The binder covers a surface near the N-terminus of diphthamide biosynthesis protein 3, where acidic loops lie beside a patch of tyrosine, proline and cysteine side chains. The binder is a nanobody (VHH), numbered sequentially rather than by an antibody scheme. All structures and outcomes here are computed, so they are plausible predictions that no measurement has confirmed.

Target sequence: MSYDDVEIEDMEWNEELQAYTYPCPCGDLFQITKDDLKLGEEIARCPSCSLYITVIYNIEDFSDHNRNNKPLQPSNPQSLTVA

Starting binder: QVQLVETGGGLVQAGGSLRLSCATSGFISNIYMEGWYRQAPGKERELVASIDSKGRIFYADSVKGRFTISRDNAKNTISLEMNSLKPDDTAVYYCNIKSWEGRYTDNWGQGTQVTVSS

Predicted structure:
Amino acid sequence: MSYDDVEIEDMEWNEELQAYTYPCPCGDLFQITKDDLKLGEEIARCPSCSLYITVIYNIEDFSDHNRNNKPLQPSNPQSLTVA
Amino acid sequence: QVQLVETGGGLVQAGGSLRLSCATSGFISNIYMEGWYRQAPGKERELVASIDSKGRIFYADSVKGRFTISRDNAKNTISLEMNSLKPDDTAVYYCNIKSWEGRYTDNWGQGTQVTVSS
């Protein structure tokens, strides 16, 4: 059972990992790469424990045909409101 | 602007008990998770116990059944009750609060020394 259902806008982008991250209760980070999101993956896993979260996002925002380089997460703070 | 202050550390014999407390001053909005970490000499800081905003608790395997984390929201404190202490529990213990303000930010205390003698 997933630890939480998390909107991707509540995850932090990590440039070095090329992944969205979210704090795990074990002290590590749940991670899901941009490449996995493009493939429709919804599960961000912790590398240190067996916990995972379900990531809520629109797959069309990560489609390969959408190559205009527009960011998925706008800098507008209102998009950070928890659903 | 936020200060976390740990108390309750000290020297104790193996098999003994200690209770750590962490007092928070100032205001933190959007608290995601609170917890205790420890760092022994020459080792990386490691998670000991955490409690999330829904009250779900996680313990490191090395402390399960011996340590208990608790939160008192009225006093803005988190505590760590440590029983059956072992020399391997010797470390500086830090309280931590993770908050969300457009990114996840760790707020650390100064640490309190726990030394367990054999």

At the start, the binder's CDR1 (Tyr32, Met33), framework Leu47 and CDR2 Ser50 and Phe58 cover the target from Tyr22 to Gly27. Also in CDR2, Asp52, Lys54 and Arg56 face target Tyr3 and Asp4, while CDR3 reaches target Asp10, Glu12, Tyr22 and Pro23. Each step mutates the baseline, the best design so far, and is compared with it.

## Step 1: R56L and R103Q

With R56L in CDR2 and R103Q in CDR3, predicted affinity falls sharply. In the baseline, Arg56 lies against target Tyr3, hydrogen-bonds to its backbone and forms a salt bridge with Asp4, while binder Arg103 touches target Glu12. The variant cannot be placed reliably. Removing two positive charges opposite an acidic surface may contribute.

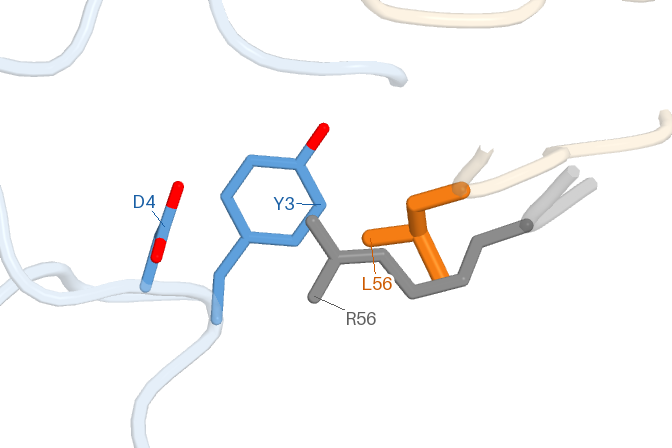
R56L near target Tyr3 and Asp4, with the old side chain gray, the new one orange and target residues blue. These views use one predicted model apiece and draw its polar contacts as dashes; the discussion ignores those that don't recur across predictions.

## Step 2: R56F and Y104F

R56F in CDR2 and Y104F in CDR3 are favored by the calculation and join the baseline. Phe56 trades arginine's polar bonds for packing against target Met1, Tyr3, Pro25 and Leu51. Binder Phe104 loses the hydrogen bond to the target's Asp10 backbone, but keeps its own backbone bond to Glu12 and rests against Glu12, Tyr22 and Pro23. Binder Asp52 also gains packing with target Tyr3. Broader nonpolar contact probably outweighs the lost bonds, though neither mutation is tested alone.

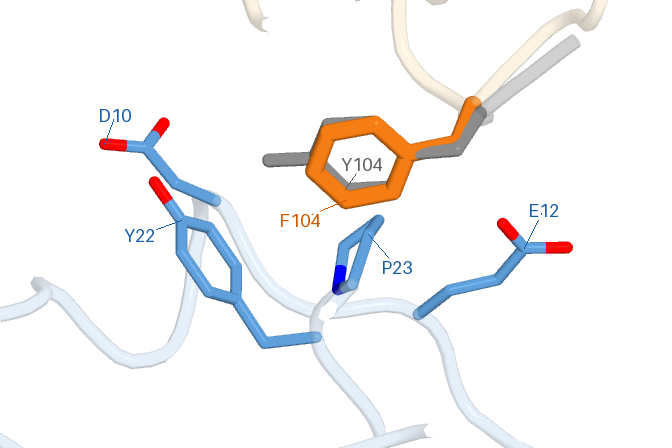
Y104F among target Asp10, Glu12, Tyr22 and Pro23.

## Step 3: D52L and F104L

The predicted effect of D52L and F104L is strongly negative, and the modelled complex is uncertain. Leucine cannot reproduce the hydrogen bond from binder Asp52 to target Tyr3, and at 104 it lacks the flat ring that meets target Tyr22 and Pro23. Either loss could matter.

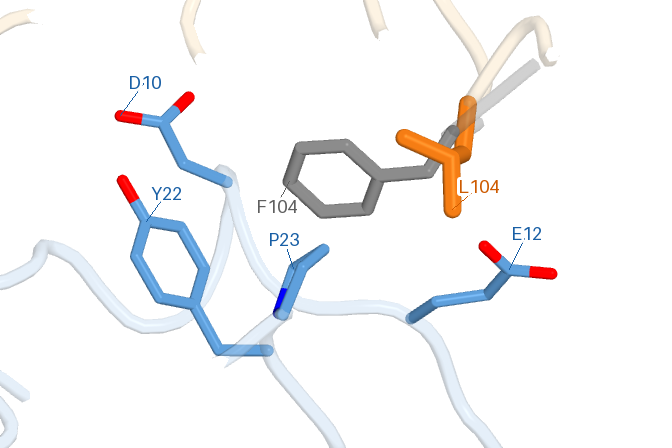
F104L overlaid on the baseline pose, with target Asp10, Glu12, Tyr22 and Pro23.

## Step 4: Y32W and W100N

Y32W in CDR1 with W100N in CDR3 is far inferior by the score. Trp32 retains target Tyr22 and Pro23 and reaches Tyr3, but drops the hydrogen bond to the Pro23 backbone. Binder Trp100 lay against target Asp10, whereas asparagine only grazes Tyr22. Binder Met33 and Leu47 lose target Cys24 and Gly27, respectively, suggesting that the changed bulk shifts the fit.

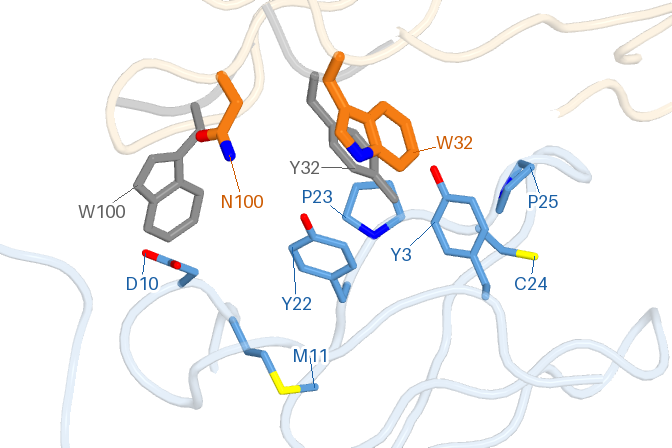
Y32W and W100N, with target residues including Tyr3, Asp10, Tyr22 and Pro23.

## Step 5: K54N and F104M

K54N and F104M are heavily disfavored by the calculation. Asn54 gives up the salt bridge to target Asp4 and finds no lasting partner. Binder Met104 still meets target Tyr22 and Pro23, but loses both the packing and the backbone hydrogen bond with Glu12. Letting go of two acidic residues at once is a likely cause.

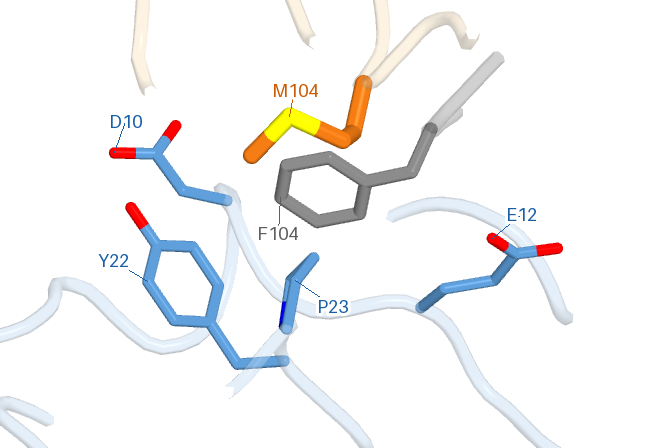
F104M beside target Asp10, Glu12, Tyr22 and Pro23.

## Step 6: Y32F and K98F

After Y32F in CDR1 and K98F in CDR3, predicted affinity falls steeply. Both original side chains touch target Pro23, and the tyrosine also hydrogen-bonds to its backbone. The mutations remove a hydroxyl and a positive charge, but without a dependable pose the contacts cannot explain the result.

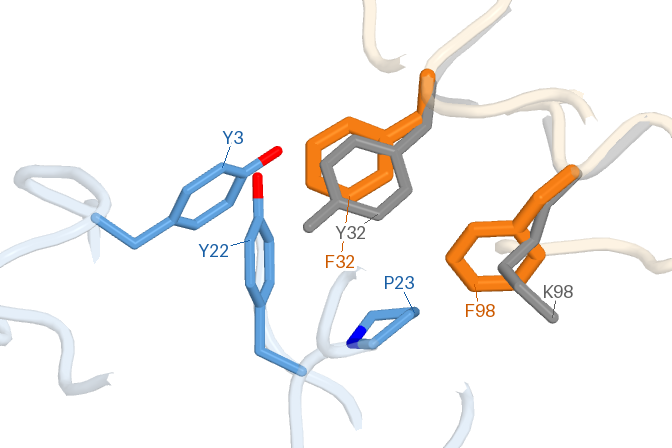
Y32F and K98F overlaid on the baseline pose, with target Tyr3, Tyr22 and Pro23.

## Step 7: F56R and F104L

Combining the reversion F56R with F104L has a large negative predicted effect. One lost ring covered target Met1, Tyr3, Pro25 and Leu51, and the other Glu12, Tyr22 and Pro23. The new contacts are uncertain. Binder Leu104 is a suspect because it also appears in step 3, while the starting interface accommodates Arg56.

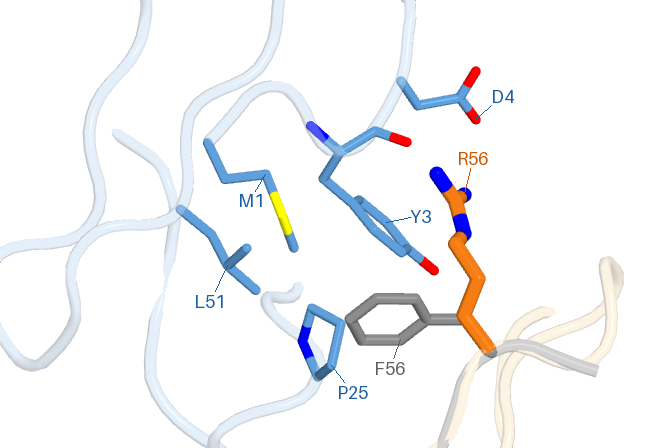
F56R overlaid on the baseline pose, with target Met1, Tyr3, Asp4, Pro25 and Leu51.

## Step 8: Y32S and K54D

The calculation strongly disfavors Y32S with K54D, and settles on no clear binding geometry. Serine offers much less surface than tyrosine to target Tyr22 and Pro23. Aspartate replaces the lysine paired with target Asp4, probably turning attraction into repulsion.

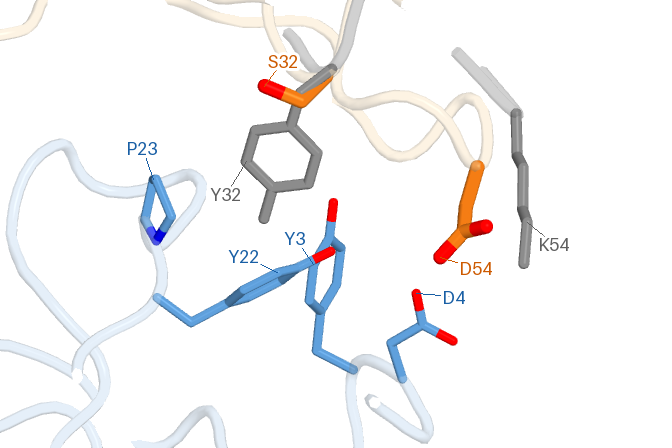
Y32S and K54D overlaid on the baseline pose, with target Tyr3, Asp4, Tyr22 and Pro23.

## Step 9: Y32K and T105I

With Y32K in CDR1 and T105I in CDR3, predicted affinity rises, and both are carried forward. Lys32 only brushes target Tyr22, giving up tyrosine's packing and hydrogen bond, and binder position 105 has no persistent target contact before or after. Binder Met33 exchanges target Cys24 for Pro23, and binder Phe56 loses target Leu51.

These contacts do not explain the gain. Lysine may complement the target's negative charge, or isoleucine may help shape CDR3, but the two effects are not separated.

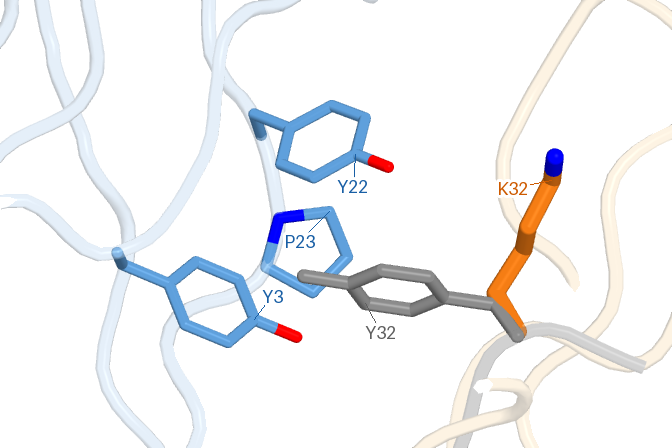
Y32K near target Tyr3, Tyr22 and Pro23.

## Step 10: S50M and F58I

The CDR2 pair S50M and F58I is much inferior by the score. Met50 touches target Pro25 but loses serine's hydrogen bond to its backbone. Binder Ile58 meets target Pro25 and Cys26, as the ring did. Binder Met33 gains target Tyr3 and Cys24, while binder Leu47 loses target Gly27. The added packing apparently cannot make up for losing a small hydrogen-bonding residue and a broad ring.

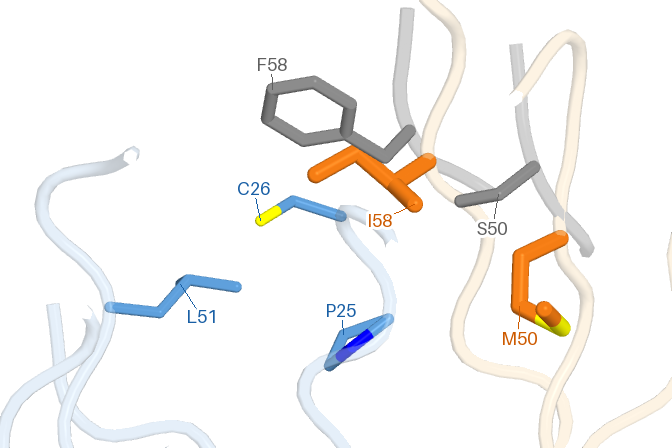
S50M and F58I around target Pro25, Cys26 and Leu51.

## Step 11: R103Q and F104P

R103Q and F104P in CDR3 make predicted affinity fall a long way, and leave the binder's placement unresolved. Arg103 only skims target Glu12 in this baseline, whereas binder Phe104 bonds to it through the backbone and covers target Tyr22 and Pro23. Proline has neither a backbone NH nor an aromatic ring, making it the likelier cause.

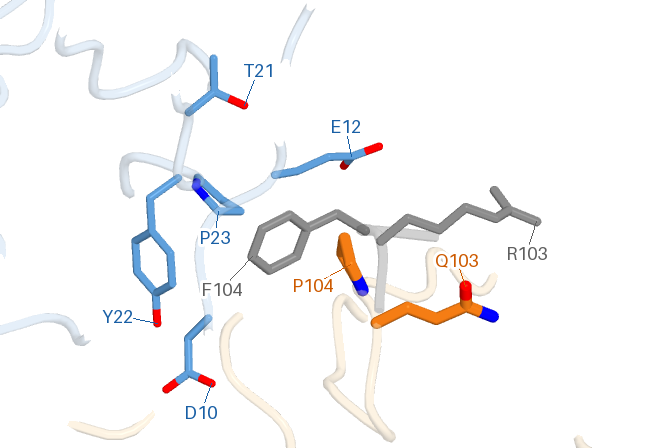
R103Q and F104P beside target Asp10, Glu12, Thr21, Tyr22 and Pro23.

## Step 12: K54R and K98E

For K54R with K98E, the predicted effect is severely negative, and no trustworthy pose emerges. Arginine could in principle preserve the salt bridge from binder Lys54 to target Asp4. Glutamate at 98 seems less suitable, since it brings negative charge beside the nonpolar Pro23 of an already acidic target.

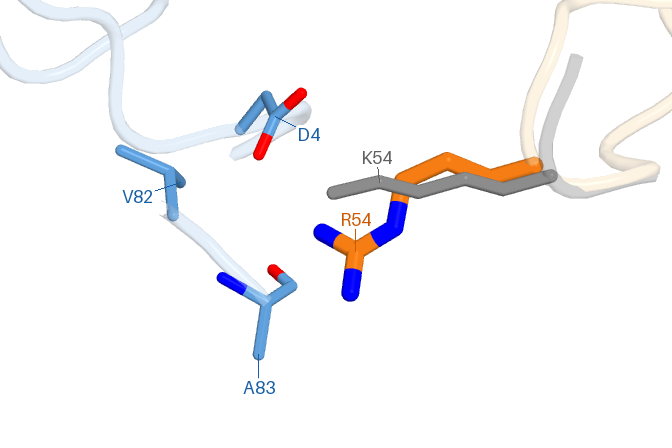
K54R overlaid on the baseline pose, with target Asp4, Val82 and Ala83.

## Step 13: F58W and K98Y

F58W and K98Y are disfavored by a wide margin in the calculation. The contacts look much as before, with binder Trp58 against target Pro25 and Cys26 and binder Tyr98 against target Pro23. Framework Leu47 loses target Gly27, hinting that the larger side chains disturb the seating, but this hardly explains so large a drop.

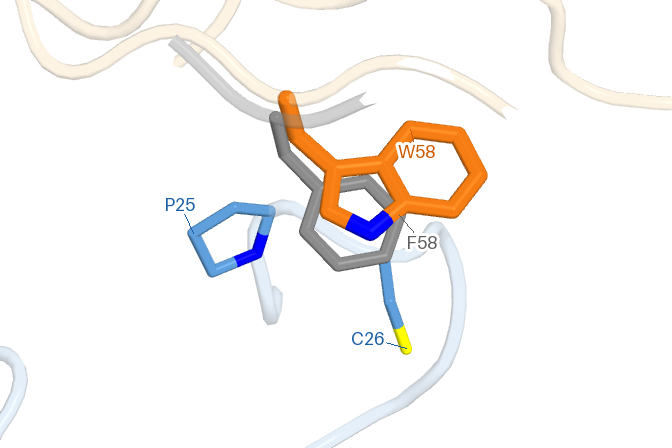
F58W next to target Pro25 and Cys26.

## Step 14: F56Y and F58N

F56Y with F58N is inferior by the score. Tyr56 keeps target Tyr3 and Pro25 and adds Leu51. Binder Asn58 still touches target Pro25 and gains a hydrogen bond to its backbone, but loses Cys26. Burying more polar groups on this largely nonpolar patch may cost more than the new bond returns.

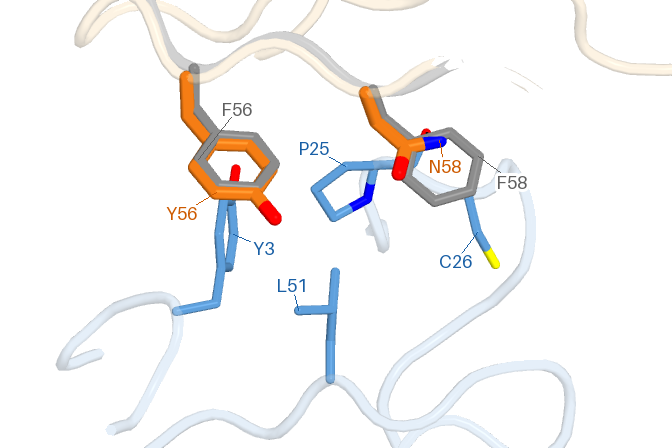
F56Y and F58N with target Tyr3, Pro25, Cys26 and Leu51.

## Step 15: D52E and F104W

With D52E and F104W, predicted affinity falls greatly. Glu52 stays against target Tyr3 but loses the hydrogen bond, and its longer side chain brings negative charge close to Asp4. Binder Trp104 preserves phenylalanine's contacts, and binder Met33, Lys54 and Phe56 gain packing with target Cys24, Asp4 and Leu51, respectively. This points toward glutamate as the problem, although tryptophan's bulk cannot be excluded.

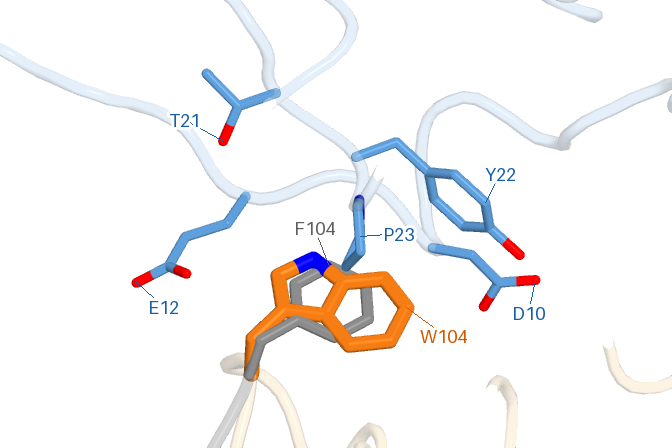
F104W among target Asp10, Glu12, Thr21, Tyr22 and Pro23.

## Step 16: D52Y and F104I

D52Y together with F104I is strongly disfavored by the calculation, and the new contacts cannot be assigned. A bulky ring replaces the short aspartate bonded to target Tyr3, and a branched side chain replaces the ring against target Glu12, Tyr22 and Pro23. Either shape may fit poorly.

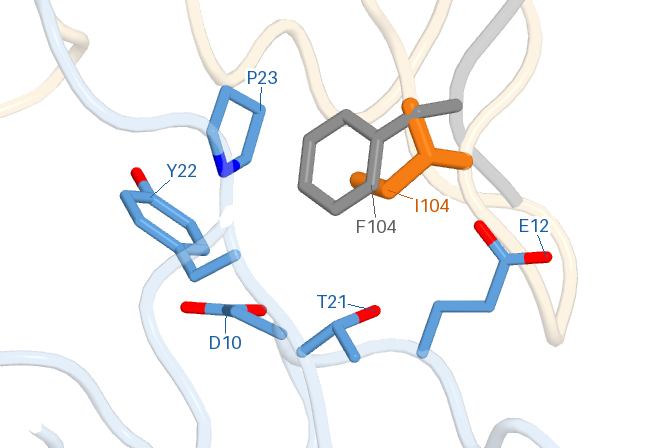
F104I overlaid on the baseline pose, with target Asp10, Glu12, Thr21, Tyr22 and Pro23.

## Step 17: M33L and K98I

M33L in CDR1 and K98I in CDR3 have a positive predicted effect and enter the baseline. Leu33 keeps target Pro25 but lets go of Pro23, which binder Ile98 contacts as lysine did. Binder Phe104 additionally reaches target Met11. Compact aliphatic side chains plausibly suit these prolines and lose less flexibility on binding, though the credit belongs to the pair.

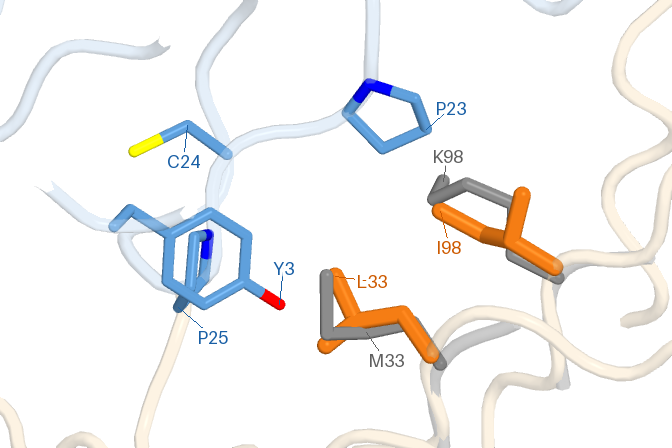
M33L and K98I near target Tyr3, Pro23, Cys24 and Pro25.

## The resulting design and the target's preferences

The best design carries Y32K, M33L, R56F, K98I, Y104F and T105I. It is far superior to the start by the score, and its interface is predicted with confidence.

Final binder: QVQLVETGGGLVQAGGSLRLSCATSGFISNIKLEGWYRQAPGKERELVASIDSKGFIFYADSVKGRFTISRDNAKNTISLEMNSLKPDDTAVYYCNIISWEGRFIDNWGQGTQVTVSS

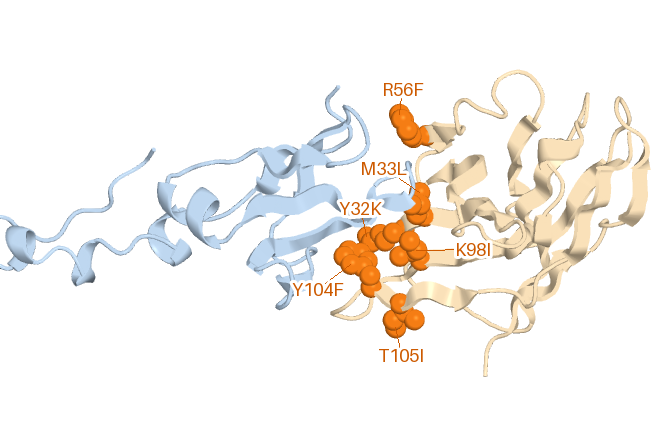
The final complex, with the target pale blue, the binder pale orange and side chains that differ from the start as orange spheres.

The predictions favor a nonpolar center over the target's prolines. Binder Phe56 covers target Met1, Tyr3, Pro25 and Leu51, binder Phe58 covers target Pro25 and Cys26, and binder Phe104 spans target Met11, Glu12, Tyr22 and Pro23. The binder's aliphatic Leu33, Ile98 and Leu47 add contacts along the same stretch, while its Trp100 lies along target Asp10 to Glu12.

Around that center, the favored designs keep specific polar links: small Ser50 to the target's Pro25 backbone, short Asp52 to target Tyr3, positive Lys54 to target Asp4, and the backbone of binder position 104 to target Glu12.

The predictions argue against new acidic residues at binder positions 54 and 98, larger side chains at 50 and 52, aromatic rings at 98, and replacing phenylalanine at 58 or 104. Because every step changes two residues, these preferences for single positions remain inferences.